Substitutions in an antibody Fv against human RBM26

The target is human RNA-binding protein 26 (RBM26), represented by this sequence: TKLELRKVPPELNNISKLNEHFSRFGTLVNLQVAYNGDPEGALIQFATYEEAKKAISSTEAVLNNRFIKVYWHRE

We start from this Fv, with VH and VL each numbered sequentially: VH: QVQLQESGAGLVKPSETLSLTCGVAGGSFSGYYWSWIRQPPGKGLEWIGEIYHSGSTNYNPSLKSRVTISVDTSKSQFSLKLSSVTAADTAVYYCARLGYSYFPSWGYFDYWGQGTLVTVSS VL: DIQMTQSPSILSASVGDRVTITCRASQSISSWLAWYQQKPGKAPTLVIYEASSLESGVPSRFSGTESGTEFTLTISSLQPDDFATYYCQQYDSYPLTFGQGTKLEIK

Here is the predicted structure of the unmutated complex.
Amino acid sequence: TKLELRKVPPELNNISKLNEHFSRFGTLVNLQVAYNGDPEGALIQFATYEEAKKAISSTEAVLNNRFIKVYWHRE
Amino acid sequence: QVQLQESGAGLVKPSETLSLTCGVAGGSFSGYYWSWIRQPPGKGLEWIGEIYHSGSTNYNPSLKSRVTISVDTSKSQFSLKLSSVTAADTAVYYCARLGYSYFPSWGYFDYWGQGTLVTVSS
Amino acid sequence: DIQMTQSPSILSASVGDRVTITCRASQSISSWLAWYQQKPGKAPTLVIYEASSLESGVPSRFSGTESGTEFTLTISSLQPDDFATYYCQQYDSYPLTFGQGTKLEIK
């Protein structure tokens, strides 16, 4: 249910911006900026797997930046 | 098979606006980013910007103040306007599609139009 | 902006030669690099994506490798159809940037 973002420009890596984009795919239960000490990293957790799958499968660029990387979070 | 074709005036006067349209045939327009790239005669390639079918754009910062890219999904077309042109804007202008992959998203250009020369001259 | 520097600017070679063209990025771009071939009067066409993946329909004599920020396009046995200008392009971050080109000419 968790997605990890990388290469998020620091000026866009904030709760308001990430919530605006990702809440379109479902209910967010956790959202962490600067994840794991990486100022360009973030963690996004949805309530369900299907919501997370919808988000990672989207062709729409995260925060209008196609180079932000989205991964399934390990663990 | 996707086909792209540029159209528009080939001669533009200094200080006026360069305007081009790219028609897309033979594939899905939705779900892709569409780009403009230019090449001055005898020189290299410069990325101008891109547009998603939703209308979201990203522009090269070097041109951002003068560039507008727009889309008409009902016609499978996207367009370029470049304002306040000078002789430095003389170039072959290409439209292109960004390649798509499942993960991660890629930003290489898999289909290109044939290109159209736009000359800026009095 | 990420600068892409190609070398050499002009490469003269004969049919059958093994040739290499180098592209250096000003910072790490991972494997997010493409190579294009452009013939006079024509649009570029994709040869390599993701540094080393061959585009469909491209002859197997073309290959790409990477080491750090240095990327190499190799043509193992040059054919007449391969004389063209080659460009690298990074797609790691905005703005998308191209190398200045390498013209591969017949010797």

All the structures and effects described here come from computation, and none has been measured in the laboratory.

Our first mutant is VH Tyr108Ala + VH Tyr111Ile + VL Glu50Asp, changing two CDR-H3 tyrosines and a CDR-L2 glutamate. The starting Fv has no reliable placement on the target, so we cannot say what they touch. Predicted binding stays just as poor. Removing the rings and shortening the acid reveals no clear interface, and the start remains our reference, the design we build on and compare against.

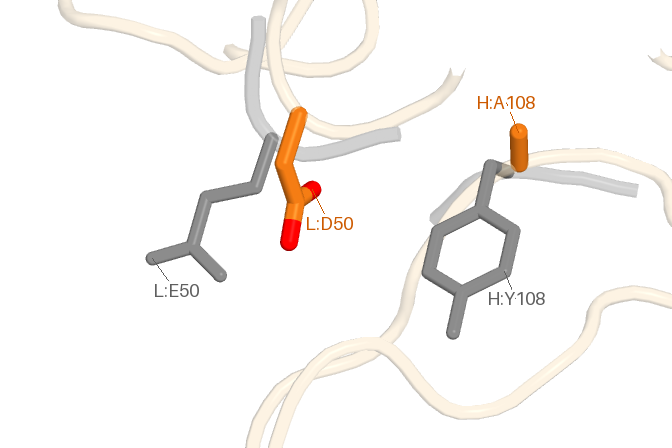
VH Tyr108Ala and VL Glu50Asp, with old side chains gray and new ones orange; target residues, blue in close-ups, are too distant to appear. Dashes in these pictures mark polar contacts in a single prediction; some don't hold up in repeat predictions, and the text doesn't count them.

Next comes VH Ser54Arg + VL Glu50Asp, which pairs the same shortened acid with a positive charge in CDR-H2. Neither old residue has a known partner. The result is a predicted gain, and this becomes the reference. Arginine offers reach and charge that serine lacks, but the binding mode is still unsettled, and we cannot credit either substitution alone.

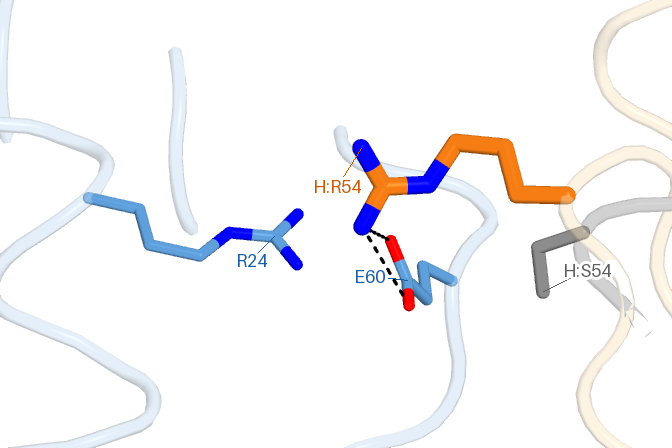
VH Ser54Arg, with target Arg24 and Glu60.

In VH Arg54Ser + VL Ser30Asp, the arginine reverts and CDR-L1 acquires an acid, both at sites with uncertain contacts. This is predicted to impair binding. The pair makes the Fv more negative, which might matter, but without a dependable structure we have no contact to blame.

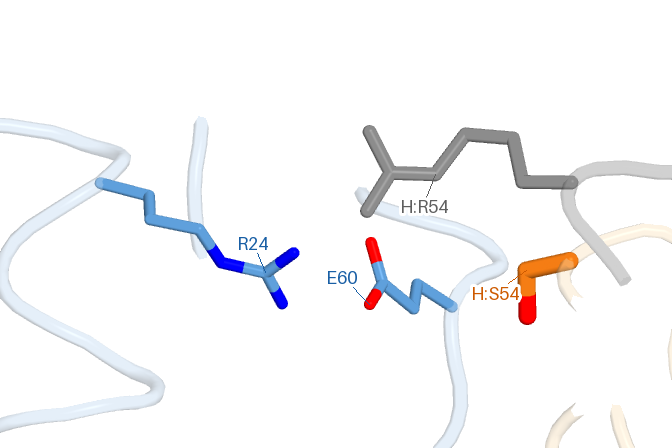
VH Arg54Ser, with target Arg24 and Glu60.

Now take VH Arg54Ser + VH Leu98Asp + VH Gly99Ser, which combines the reversion with a more polar start to CDR-H3. Again, the old contacts are unknown. Predicted binding is about the same, so we keep the reference. The mutant's placement is unclear too, and opposing effects could be cancelling.

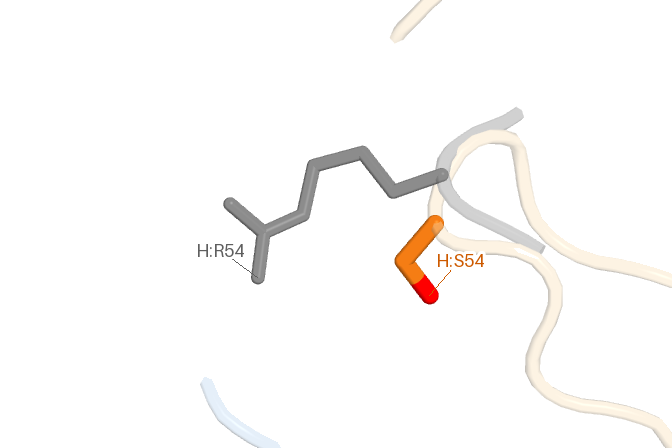
VH Arg54Ser, with the old binder laid onto the new pose and no target residue near enough to draw.

VH His53Arg + VH Arg54Ser moves the arginine back one place in CDR-H2, where we cannot assign partners to either old residue. This probably amounts to a predicted loss. The exact position of the charge may matter, although no trustworthy contacts support that idea.

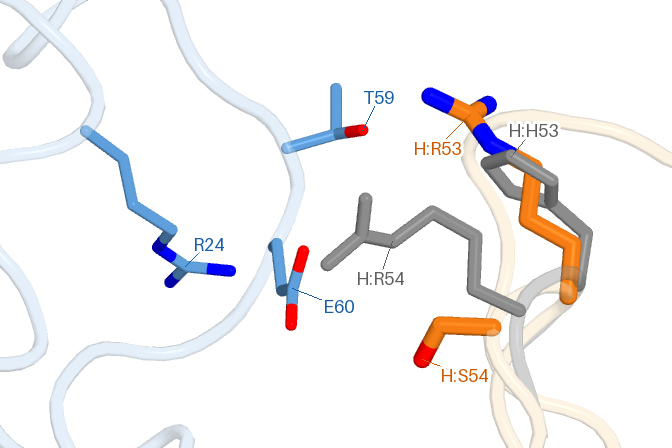
VH His53Arg and VH Arg54Ser, with target Arg24, Thr59 and Glu60.

With VH Arg54Ser + VH Phe103Ile, the reversion accompanies a change from an aromatic ring to a branched side chain in CDR-H3. What the old residues touch is unresolved. We see a slight predicted loss. Isoleucine preserves hydrophobic character, perhaps limiting the cost, but the model is too uncertain to separate the two effects.

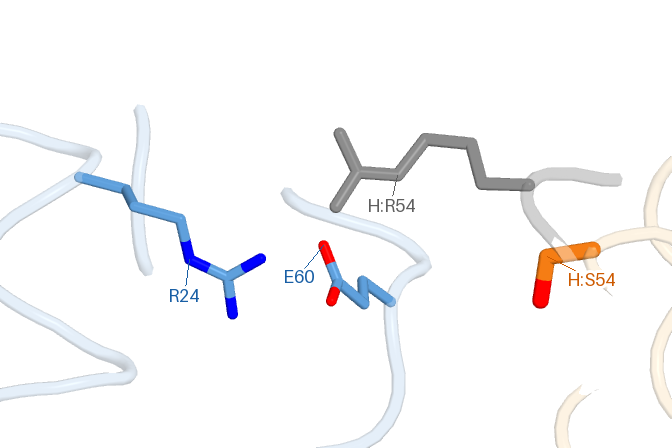
The VH Arg54Ser site, shown with target Arg24 and Glu60.

The next mutant, VH Arg54Lys + VH Leu98Glu + VH Ser105Asp, keeps a positive charge in CDR-H2 and puts two acids into CDR-H3, all at sites without established partners. The prediction is essentially unchanged, and the reference stays. No convincing arrangement emerges, so we cannot tell whether any of these charges finds a counterpart.

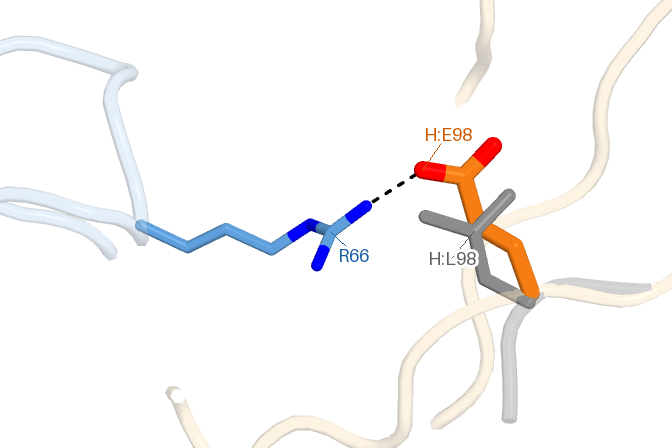
VH Leu98Glu and target Arg66, with the old binder laid onto the new pose.

Now consider VH Leu98Gly alone, which removes the side chain of a leucine whose contacts are undefined. It is predicted to improve binding and becomes the reference. The Fv now takes a definite position on the target, yet VH Gly98 itself makes no consistent contact. The benefit is therefore likely to be indirect: glycine may free space or let CDR-H3 bend differently. That would fit the mutants with aspartate or glutamate here, which kept a side chain and showed no predicted gain.

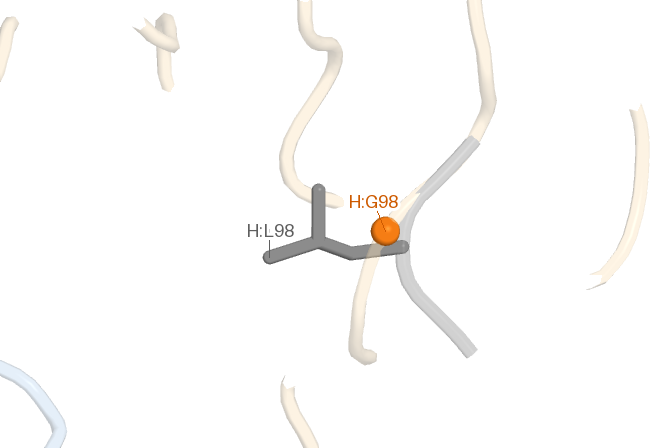
VH Leu98Gly, with the old binder laid onto the new pose and no target residue within drawing range.

From there we make VH Arg54Ser + VH Gly98Leu + VH Pro104Gly. None of the three old residues touches the target consistently. The predicted loss is large, and the defined binding mode disappears. Restoring leucine is a natural suspect, although replacing a rigid proline could also loosen the loop.

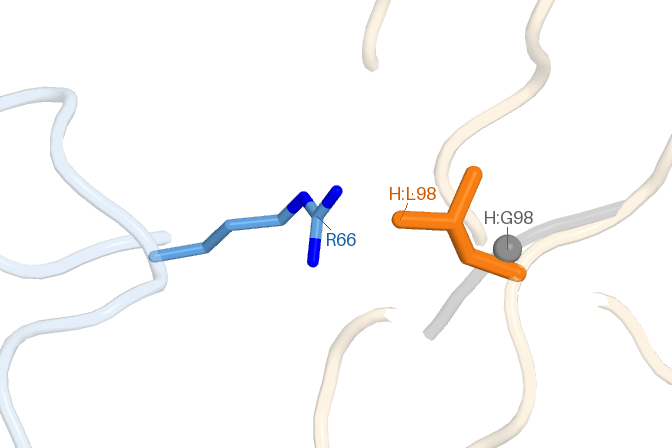
VH Gly98Leu and target Arg66, with the old binder laid onto the new pose.

VH Arg54Ser + VH Gly98Leu + VL Ser30Tyr also changes residues without lasting target contacts, this time adding an aromatic ring to CDR-L1. It is predicted to impair binding severely. Once more the Fv cannot be placed reliably. This mutant and the previous one share both reversions, and the earlier single substitution points toward VH position 98 as the likelier cause.

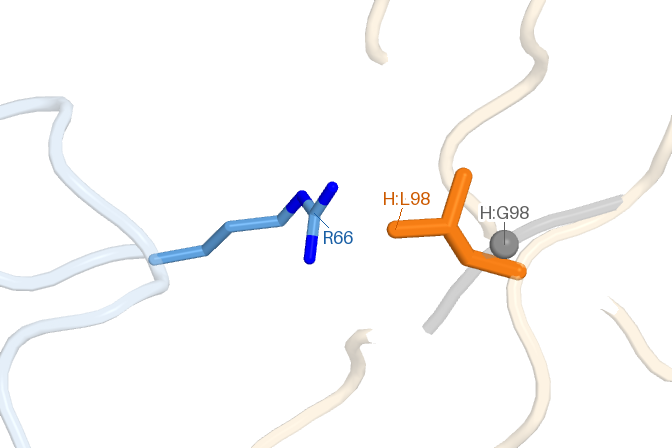
VH Gly98Leu with target Arg66, the old binder superimposed on the new pose.

We turn to VH Tyr33Glu + VH Gly107Tyr. In the reference, Tyr33 of CDR-H1 rests against target Arg66, while Gly107 of CDR-H3 just grazes target Arg66 and Phe67. The outcome is a large predicted loss, leaving no clear interface. Glutamate could in principle pair with arginine, but it gives up the ring's broad packing surface, and tyrosine may be too bulky for the glycine's place. Either could be responsible.

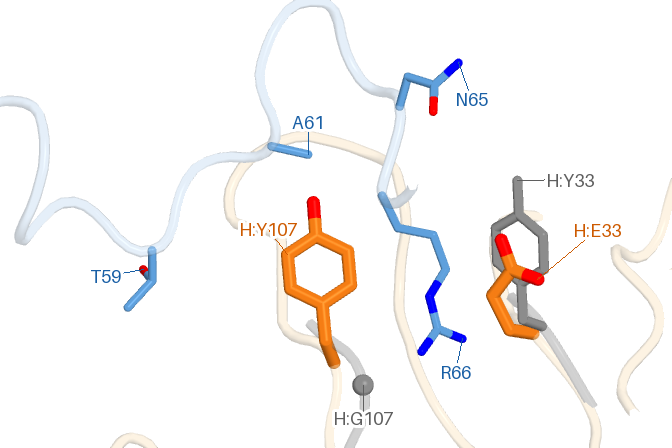
VH Tyr33Glu and VH Gly107Tyr with target Thr59, Ala61, Asn65 and Arg66, the old binder laid onto the new pose.

Next is VH Arg54Ser + VH Ser105Asp. VH Arg54 has no regular partner on the target, whereas VH Ser105 lies against target Arg66 and hydrogen-bonds to it. Here we get a predicted gain and a new reference. VH Asp105 forms a salt bridge with target Lys69, and VH Ser54 stays out of steady contact. The new charge pair is the likely reason, though it is not tested alone. The same aspartate brought no predicted gain alongside VH Lys54 and Glu98, so its value may depend on the loop around it.

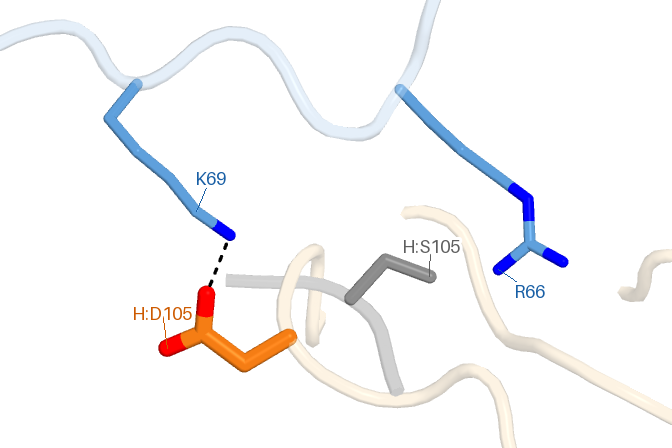
VH Ser105Asp, with target Arg66 and Lys69.

VH Gly98Leu + VH Pro104Thr + VH Asp105Glu lies entirely within CDR-H3. In this reference, VH Gly98 hydrogen-bonds through its backbone to target Arg66, VH Pro104 brushes target Arg66, Phe67 and Lys69, and VH Asp105 holds the salt bridge. Predicted binding falls sharply, and the placement becomes uncertain. Keeping the negative charge is evidently not enough. The leucine may again disturb the loop, and the longer acid or missing proline may contribute.

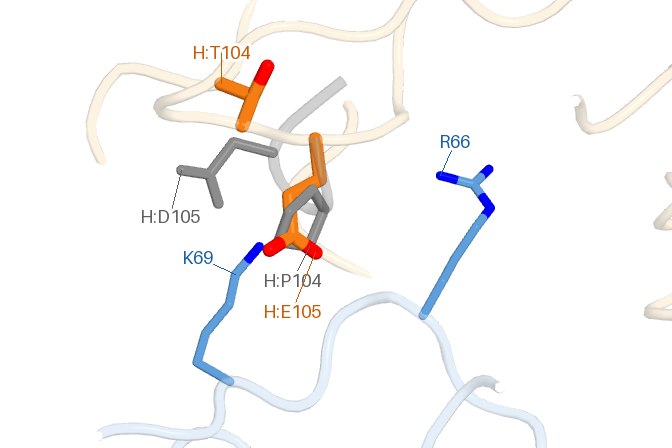
VH Pro104Thr and VH Asp105Glu with target Arg66 and Lys69, the old binder laid onto the new pose.

VH Gly98Glu + VH Asp105Ser shifts the negative charge from the position that pairs with target Lys69 to the one whose backbone meets target Arg66. A large predicted loss follows, with no dependable contacts to inspect. An acid at VH position 98 apparently cannot make up for losing both the glycine and the salt bridge.

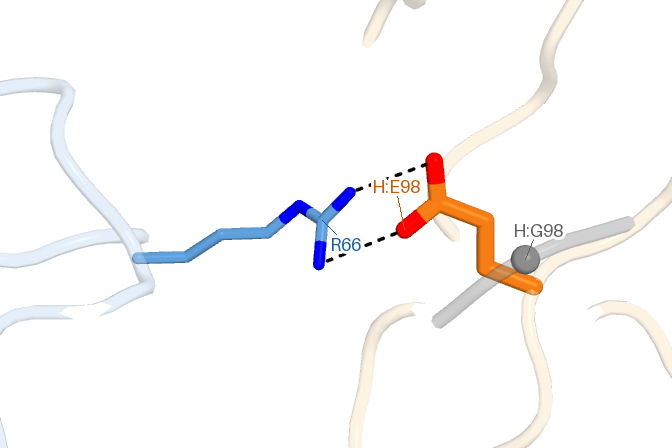
VH Gly98Glu and target Arg66, with the old binder laid onto the new pose.

The best design overall therefore carries VH Leu98Gly + VH Ser105Asp + VL Glu50Asp, with VH position 54 back at serine: VH: QVQLQESGAGLVKPSETLSLTCGVAGGSFSGYYWSWIRQPPGKGLEWIGEIYHSGSTNYNPSLKSRVTISVDTSKSQFSLKLSSVTAADTAVYYCARGGYSYFPDWGYFDYWGQGTLVTVSS VL: DIQMTQSPSILSASVGDRVTITCRASQSISSWLAWYQQKPGKAPTLVIYDASSLESGVPSRFSGTESGTEFTLTISSLQPDDFATYYCQQYDSYPLTFGQGTKLEIK

It represents a large predicted gain over the start, although its modelled interface is still weak.

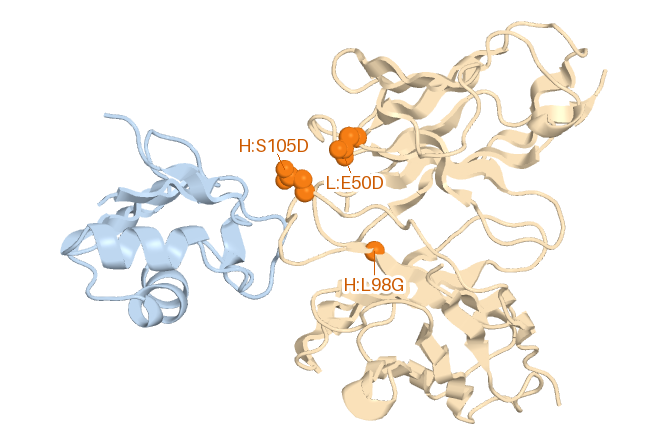
The whole final complex, with the target pale blue, the binder pale orange and side chains that differ from the start as orange spheres.

So what does this target want from a binder? The predictions favor surrounding its loop residue Arg66 with complementary groups: the aromatic ring of VH Tyr33, a salt bridge from VH Glu50, and backbone hydrogen bonds from VH Gly98 and Trp106. Nearby, they favor aromatic or hydrophobic side chains, with VL Tyr94 against target Asn65 and Phe67, VL Leu96 against target Phe67, and VH Tyr102 against target Thr59. Target Asn64 takes hydrogen bonds from VH Thr57 and Asn58. Short acids meet the lysines, VH Asp105 pairing with target Lys69 and VL Asp92 with target Lys7. Most of these binder positions were never varied, so their roles rest on the model alone.

The clearest predicted preference is for glycine at VH position 98, followed by aspartate at VH position 105 in that setting. Arginine at VH position 54 appears dispensable, and VL Asp50 is carried along without a demonstrated role. The predictions argue against putting a sizeable side chain back at VH position 98, and against trading the VH Tyr33 ring for an acid while adding bulk at VH Gly107.